User: The target is a dehydrogenase from Oceanospirillaceae: MTDFYTYHLNLMKLAYNNLIKQPPFNDPAISADDAEFLEQFEALTKGFEKNETWAYEEGQLILSRLVRAYPHLVHLVARDLFWLFGGDCLHHMADEELERFAELDEARAEAERKGEPFDYLSERTRRFN

The starting design is a 74-residue minibinder: MEELERLADRIEAPRNKANMTRKMLIRAIEKDDDDDEDIIDSIEGKSAILLFLLKRLERLMEEFEEAAEEEEEE

The predicted pose of the binder on its target:
Amino acid sequence: MTDFYTYHLNLMKLAYNNLIKQPPFNDPAISADDAEFLEQFEALTKGFEKNETWAYEEGQLILSRLVRAYPHLVHLVARDLFWLFGGDCLHHMADEELERFAELDEARAEAERKGEPFDYLSERTRRFN
Amino acid sequence: MEELERLADRIEAPRNKANMTRKMLIRAIEKDDDDDEDIIDSIEGKSAILLFLLKRLERLMEEFEEAAEEEEEE
Repeated sequence: MTDFYTYHLNLMKLAYNNLIKQPPFNDPAISADDAEFLEQFEALTKGFEKNETWAYEEGQLILSRLVRAYPHLVHLVARDLFWLFGGDCLHHMADEELERFAELDEARAEAERKGEPFDYLSERTRRFN
Repeated sequence: MEELERLADRIEAPRNKANMTRKMLIRAIEKDDDDDEDIIDSIEGKSAILLFLLKRLERLMEEFEEAAEEEEEE
């Protein structure tokens, strides 16, 4: 069973590990601006792991910066994270995809109200396949 | 569980996300710079998702009302 926070935390770690392997982040002469972005992304992952409230606002800003400054790398970040933080690319998503994410959030809220466990990974996989 | 209770529990998710999106929209507007198209694009994106969530809430409320009417008829 994979809960909501573990599922998204794993996606954030995966995204970070993929990003550091790509230009401009894999360049030994990395610019100060590019290095700052990586530091912000790493800090976001740590803040989210600690369930800190500021992480949700910062996550949106960081993903917006990714879309604007590194559009060639957007595909390395799961759409789940854009839904989670409400990033700028959401208005380009098909309504069907947005509805699946919304339904998943609604199902989780129902289960939490009833005090029932919610296997987020299994439910996400079922609804998107 | 009863259909009305199930629907009421589900409404919480889009309501909470809409409230968070609303707060983020206000903060983006407060940071607005006359020359910054990136902020304007962010405001448009947040507005679009807020509208999506409001439509979602409307559909859930209609299902709730329909379920309530069905119980009265039975």

How does it sit?

Expert: Two helices lie against a largely acidic surface. On the first, Arg10 and Glu12 form salt bridges with target Glu106 and Arg113, respectively. On the second, Ile49 and Phe52 cover a hydrophobic patch around target Leu98. Every structure here, and every gain, loss or lack of change, is computed rather than measured.

User: What does Thr21Ile do to the binder?

Expert: Predicted affinity rises, making this candidate the current lead. Threonine has no stable partner, whereas isoleucine rests against target Gly86. Its larger nonpolar side chain probably suits the backbone that glycine leaves exposed.

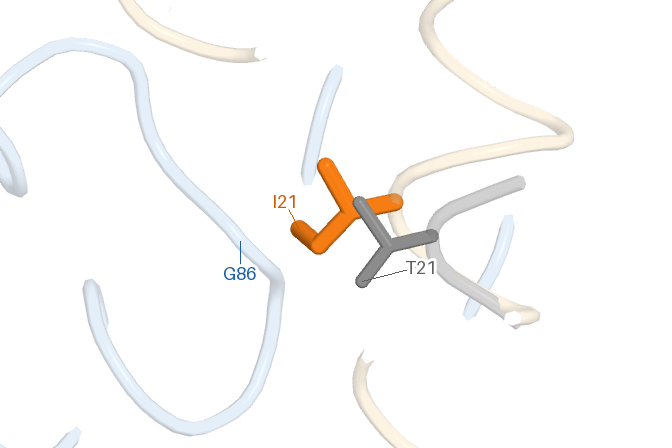
Thr21Ile beside target Gly86, with the old side chain gray, the new one orange and target residues blue. Only one of the repeated predictions is pictured each time, with dashes for its possible hydrogen bonds; a bond that most other predictions lack is treated as absent in the text.

User: What about Arg10Leu + Met24Ile + Asp38Asn?

Expert: Predicted binding is sharply reduced. Leucine cannot keep Arg10's salt bridges to target Glu106 and Glu110, which may contribute, but the candidate cannot be placed reliably, so its contacts are unknown.

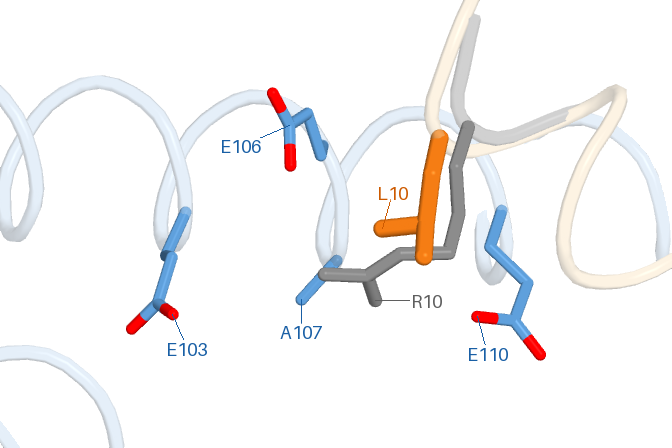
Arg10Leu overlaid on the earlier pose, near target Glu106 and Glu110.

User: And Asp9Ala + Gly45Leu + Phe52Trp?

Expert: It comes out behind in the prediction. The binder sits differently: residue 52 leaves target Leu98, Glu99 and Ala102 for Asp105, Glu106 and Ala109, while Leu45 meets target Asp95 and Glu99. Added bulk may drive the shift.

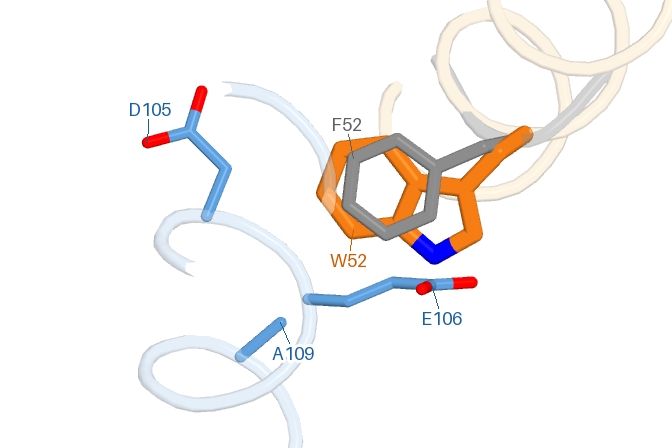
Phe52Trp near target Asp105, Glu106 and Ala109, with the old binder overlaid on the new pose.

User: How does Asp9Ala + Arg10Lys + Met24Gln fare?

Expert: It is superior by the score and becomes the current lead. Ala9 and Lys10 give up salt bridges but still touch target Arg113 and Glu106, respectively. Gln24 stays against target Gln60 and adds a hydrogen bond to the Phe85 backbone. That plausibly helps, though no replacement is isolated.

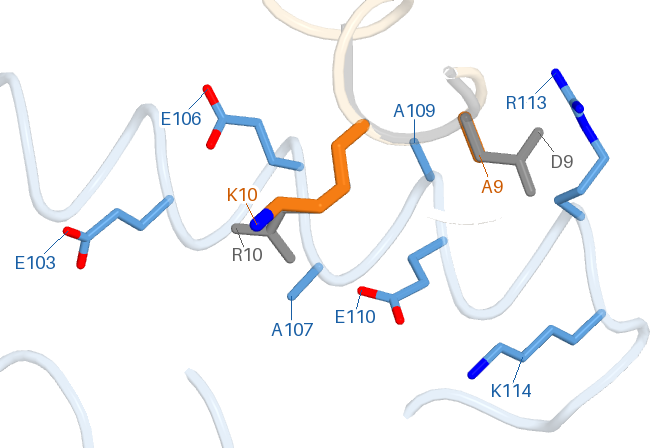
Arg10Lys and Asp9Ala near target Glu106, Glu110 and Arg113.

User: What happens with Ile49Lys?

Expert: Predicted affinity falls steeply. Isoleucine nestles against target Leu90, His91 and Leu98; lysine keeps only Leu90 of these and reaches the Trp83 backbone. That new hydrogen bond probably cannot repay placing a charge in a greasy patch.

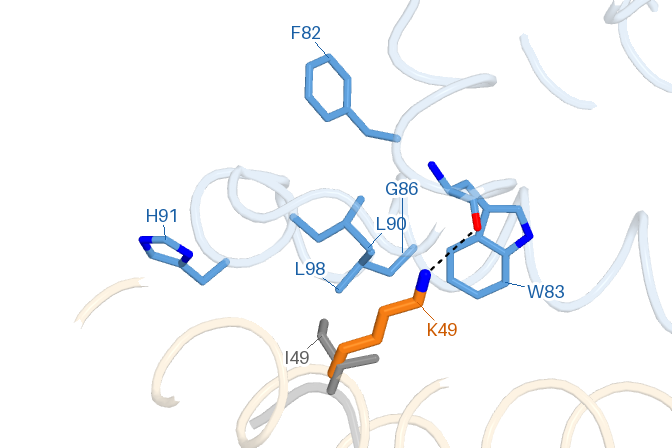
Ile49Lys among target Trp83, Leu90, His91 and Leu98.

User: And Glu12Met + Pro14Ala + Gln24Leu?

Expert: This is predicted to be very damaging. Met12 loses the salt bridge to target Arg113, Ala14 only grazes target Glu106, and Leu24 cannot hydrogen-bond to the target's Phe85 backbone. Any of these losses could matter.

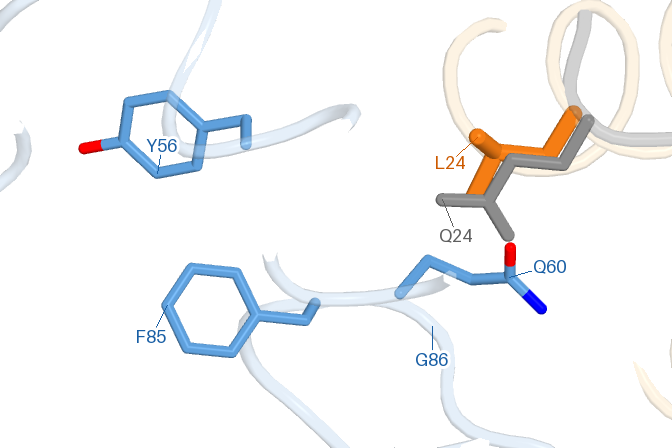
Gln24Leu beside target Gln60 and Phe85.

User: What about Lys46Leu + Glu74Gln?

Expert: Predicted binding is improved, and both replacements enter the current lead. Residue 46 trades a salt bridge with target Asp88 for packing against Gly87 and Asp88, and binder Gln24 gains a hydrogen bond to that glycine's backbone. Residue 74 has no lasting contact either way, so Leu46 seems the likelier contributor.

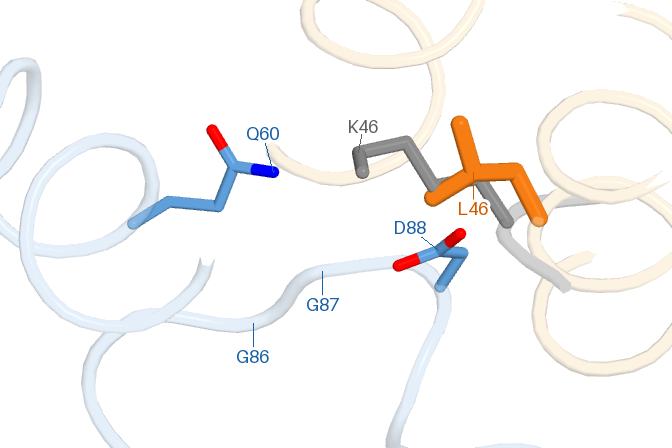
Lys46Leu beside target Gly87 and Asp88.

User: How about Pro14Thr + Ala28His + Gly45Tyr?

Expert: It is inferior by the score. Thr14 hydrogen-bonds to target Glu106, His28 brushes target Gln60, and Tyr45 leans on target Asp88. However, binder Gln24 and Leu46 both lose hold of target Gly87, which may outweigh those additions.

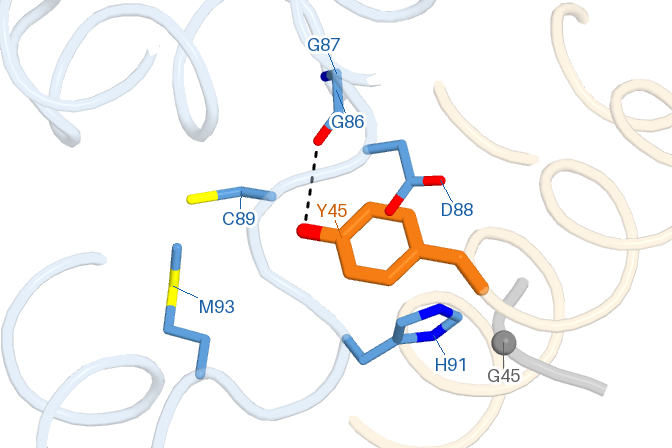
Gly45Tyr near target Gly87, Asp88 and His91.

User: What does Pro14Lys do?

Expert: Predicted affinity falls a long way. Lysine adds a salt bridge to target Glu106, but binder Glu12 and Ala13 lose their contacts. Proline may shape this stretch of helix so that its neighbors fit.

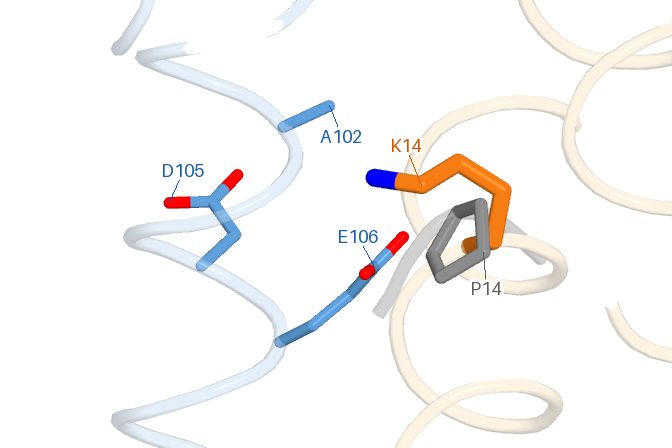
Pro14Lys near target Ala102, Asp105 and Glu106.

User: And Ala13Leu?

Expert: It comes out far behind in the prediction. Leucine keeps alanine's contacts with target Asp105 and Glu106 and adds Ala109, yet binder Ala9, Glu12 and Pro14 lose theirs. The larger side chain probably wedges the helix away.

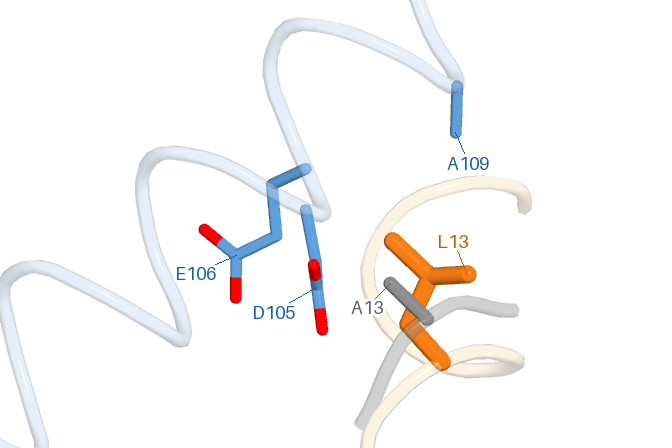
Ala13Leu beside target Asp105, Glu106 and Ala109.

User: What about Ala8Trp + Ala9Glu + Arg56Tyr?

Expert: The combination is predicted to be severely damaging. Tyrosine cannot reproduce Arg56's salt bridges to target Glu103 and Glu106, but no trustworthy arrangement emerges, leaving the cause uncertain.

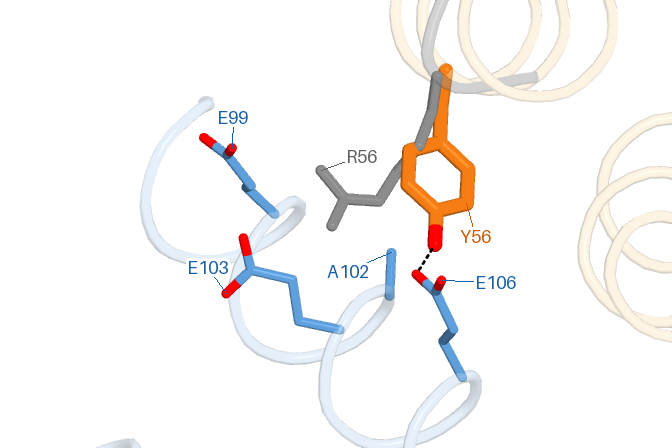
Arg56Tyr near target Ala102, Glu103 and Glu106.

User: How does Asn16Arg + Leu46Ile fare?

Expert: Predicted binding is reduced. Arg16 merely skims target Ala109 and Glu112, while residue 46 keeps target Gly87 but loses Asp88. Isoleucine branches closer to the backbone than leucine and may fit less well.

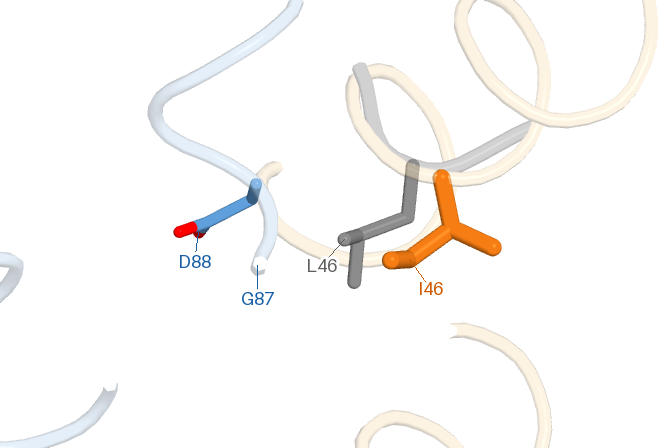
Leu46Ile beside target Gly87 and Asp88.

User: And Met20Gln + Phe52Trp + Glu73Ala?

Expert: This candidate is predicted to be advantageous and becomes the current lead. Where methionine hardly reaches, Gln20 hydrogen-bonds to the backbone of target Leu84 and Phe85. Trp52 lays a larger ring on phenylalanine's partners, target Leu98, Glu99 and Ala102, while residue 73 stays off the interface. Either Gln20 or Trp52, or both, could explain the gain.

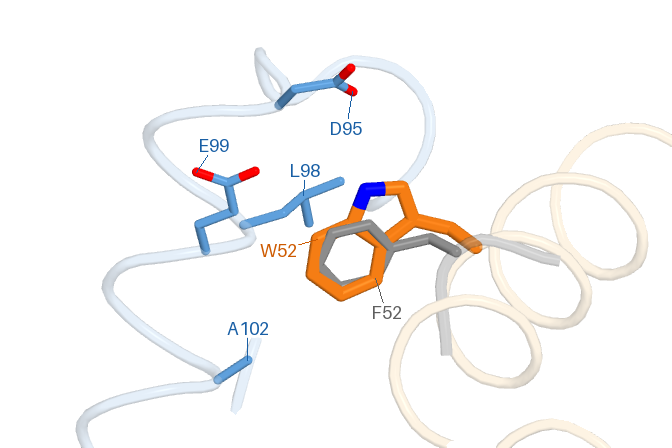
Phe52Trp beside target Leu98, Glu99 and Ala102.

User: What happens with Gly45Tyr + Met61Gln?

Expert: Predicted binding is essentially unchanged, so the current lead stays. Tyr45 settles against target Asp88 and His91, but binder Ile49 slips from target Leu98 toward Asp88, perhaps an even trade. Residue 61 has no steady partner.

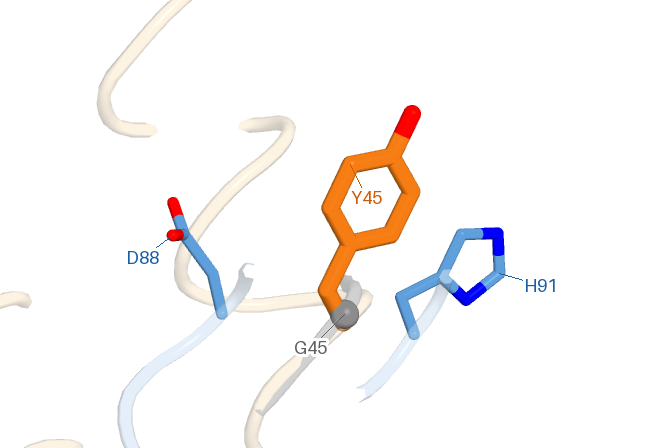
Gly45Tyr beside target Asp88 and His91.

User: How about Asn16Arg + Leu46Ile + Leu60Tyr?

Expert: Predicted affinity falls. Tyr60 hydrogen-bonds to target Glu106, but binder Arg6 and Lys17 lose contacts with target Glu110 and Leu84, respectively. Ile46 retains target Gly87 and Asp88 here, so losing Asp88 cannot explain both Ile46 candidates. Both also carry Arg16, leaving the two effects entangled.

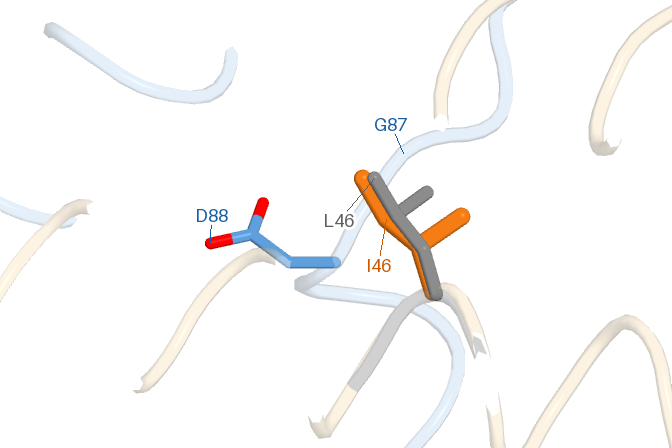
Leu46Ile near target Gly87 and Asp88.

User: And Glu44Val + Gly45Tyr?

Expert: The pair is predicted to be tolerated, with no real gain, and is not kept. Residue 44 makes no stable contact. Tyr45 again meets target Asp88 and His91 while binder Ile49 loses target Leu98, suggesting the same trade.

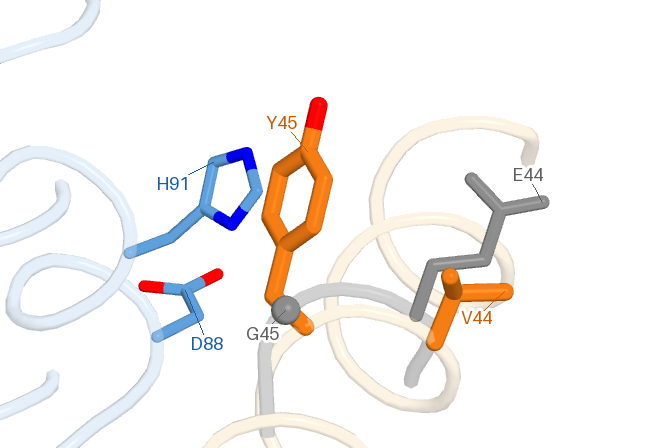
Gly45Tyr and Glu44Val with target Asp88 and His91.

User: Which design is best overall?

Expert: The current lead, which comes out far ahead of the start in the prediction, with a confidently modelled interface. It carries Asp9Ala + Arg10Lys + Met20Gln + Thr21Ile + Met24Gln + Lys46Leu + Phe52Trp + Glu73Ala + Glu74Gln.

Its sequence is: MEELERLAAKIEAPRNKANQIRKQLIRAIEKDDDDDEDIIDSIEGLSAILLWLLKRLERLMEEFEEAAEEEEAQ

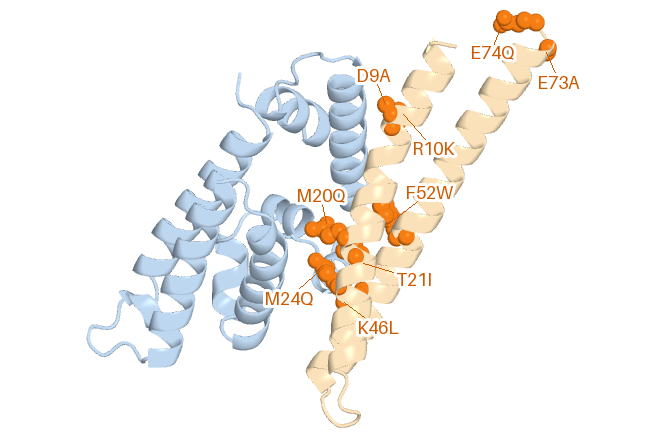
The final complex, with the target pale blue, the binder pale orange and side chains that differ from the start as orange spheres.

User: What does this target want from a binder?

Expert: The predictions favor a close fit along the target's stretch from Trp83 to Asp88. Binder Lys17, Gln20 and Gln24 offer hydrogen bonds to its backbone, while nonpolar Ile21 and Leu46 cover its glycines. Of the retained replacements, only Thr21Ile shows its benefit alone.

They also favor hydrophobic side chains at binder positions 49 and 52, over the patch around target Leu98. Along the target's acidic helix, they favor compact Ala13 and Pro14 on the binder, with Arg56 pairing with target Glu106 and Glu12 with target Arg113.

They disfavor lysine at binder position 49 or 14 and leucine's bulk at 13, while tyrosine at 45 brings no evident benefit. A new contact appears to be worth little when it costs neighboring residues their own.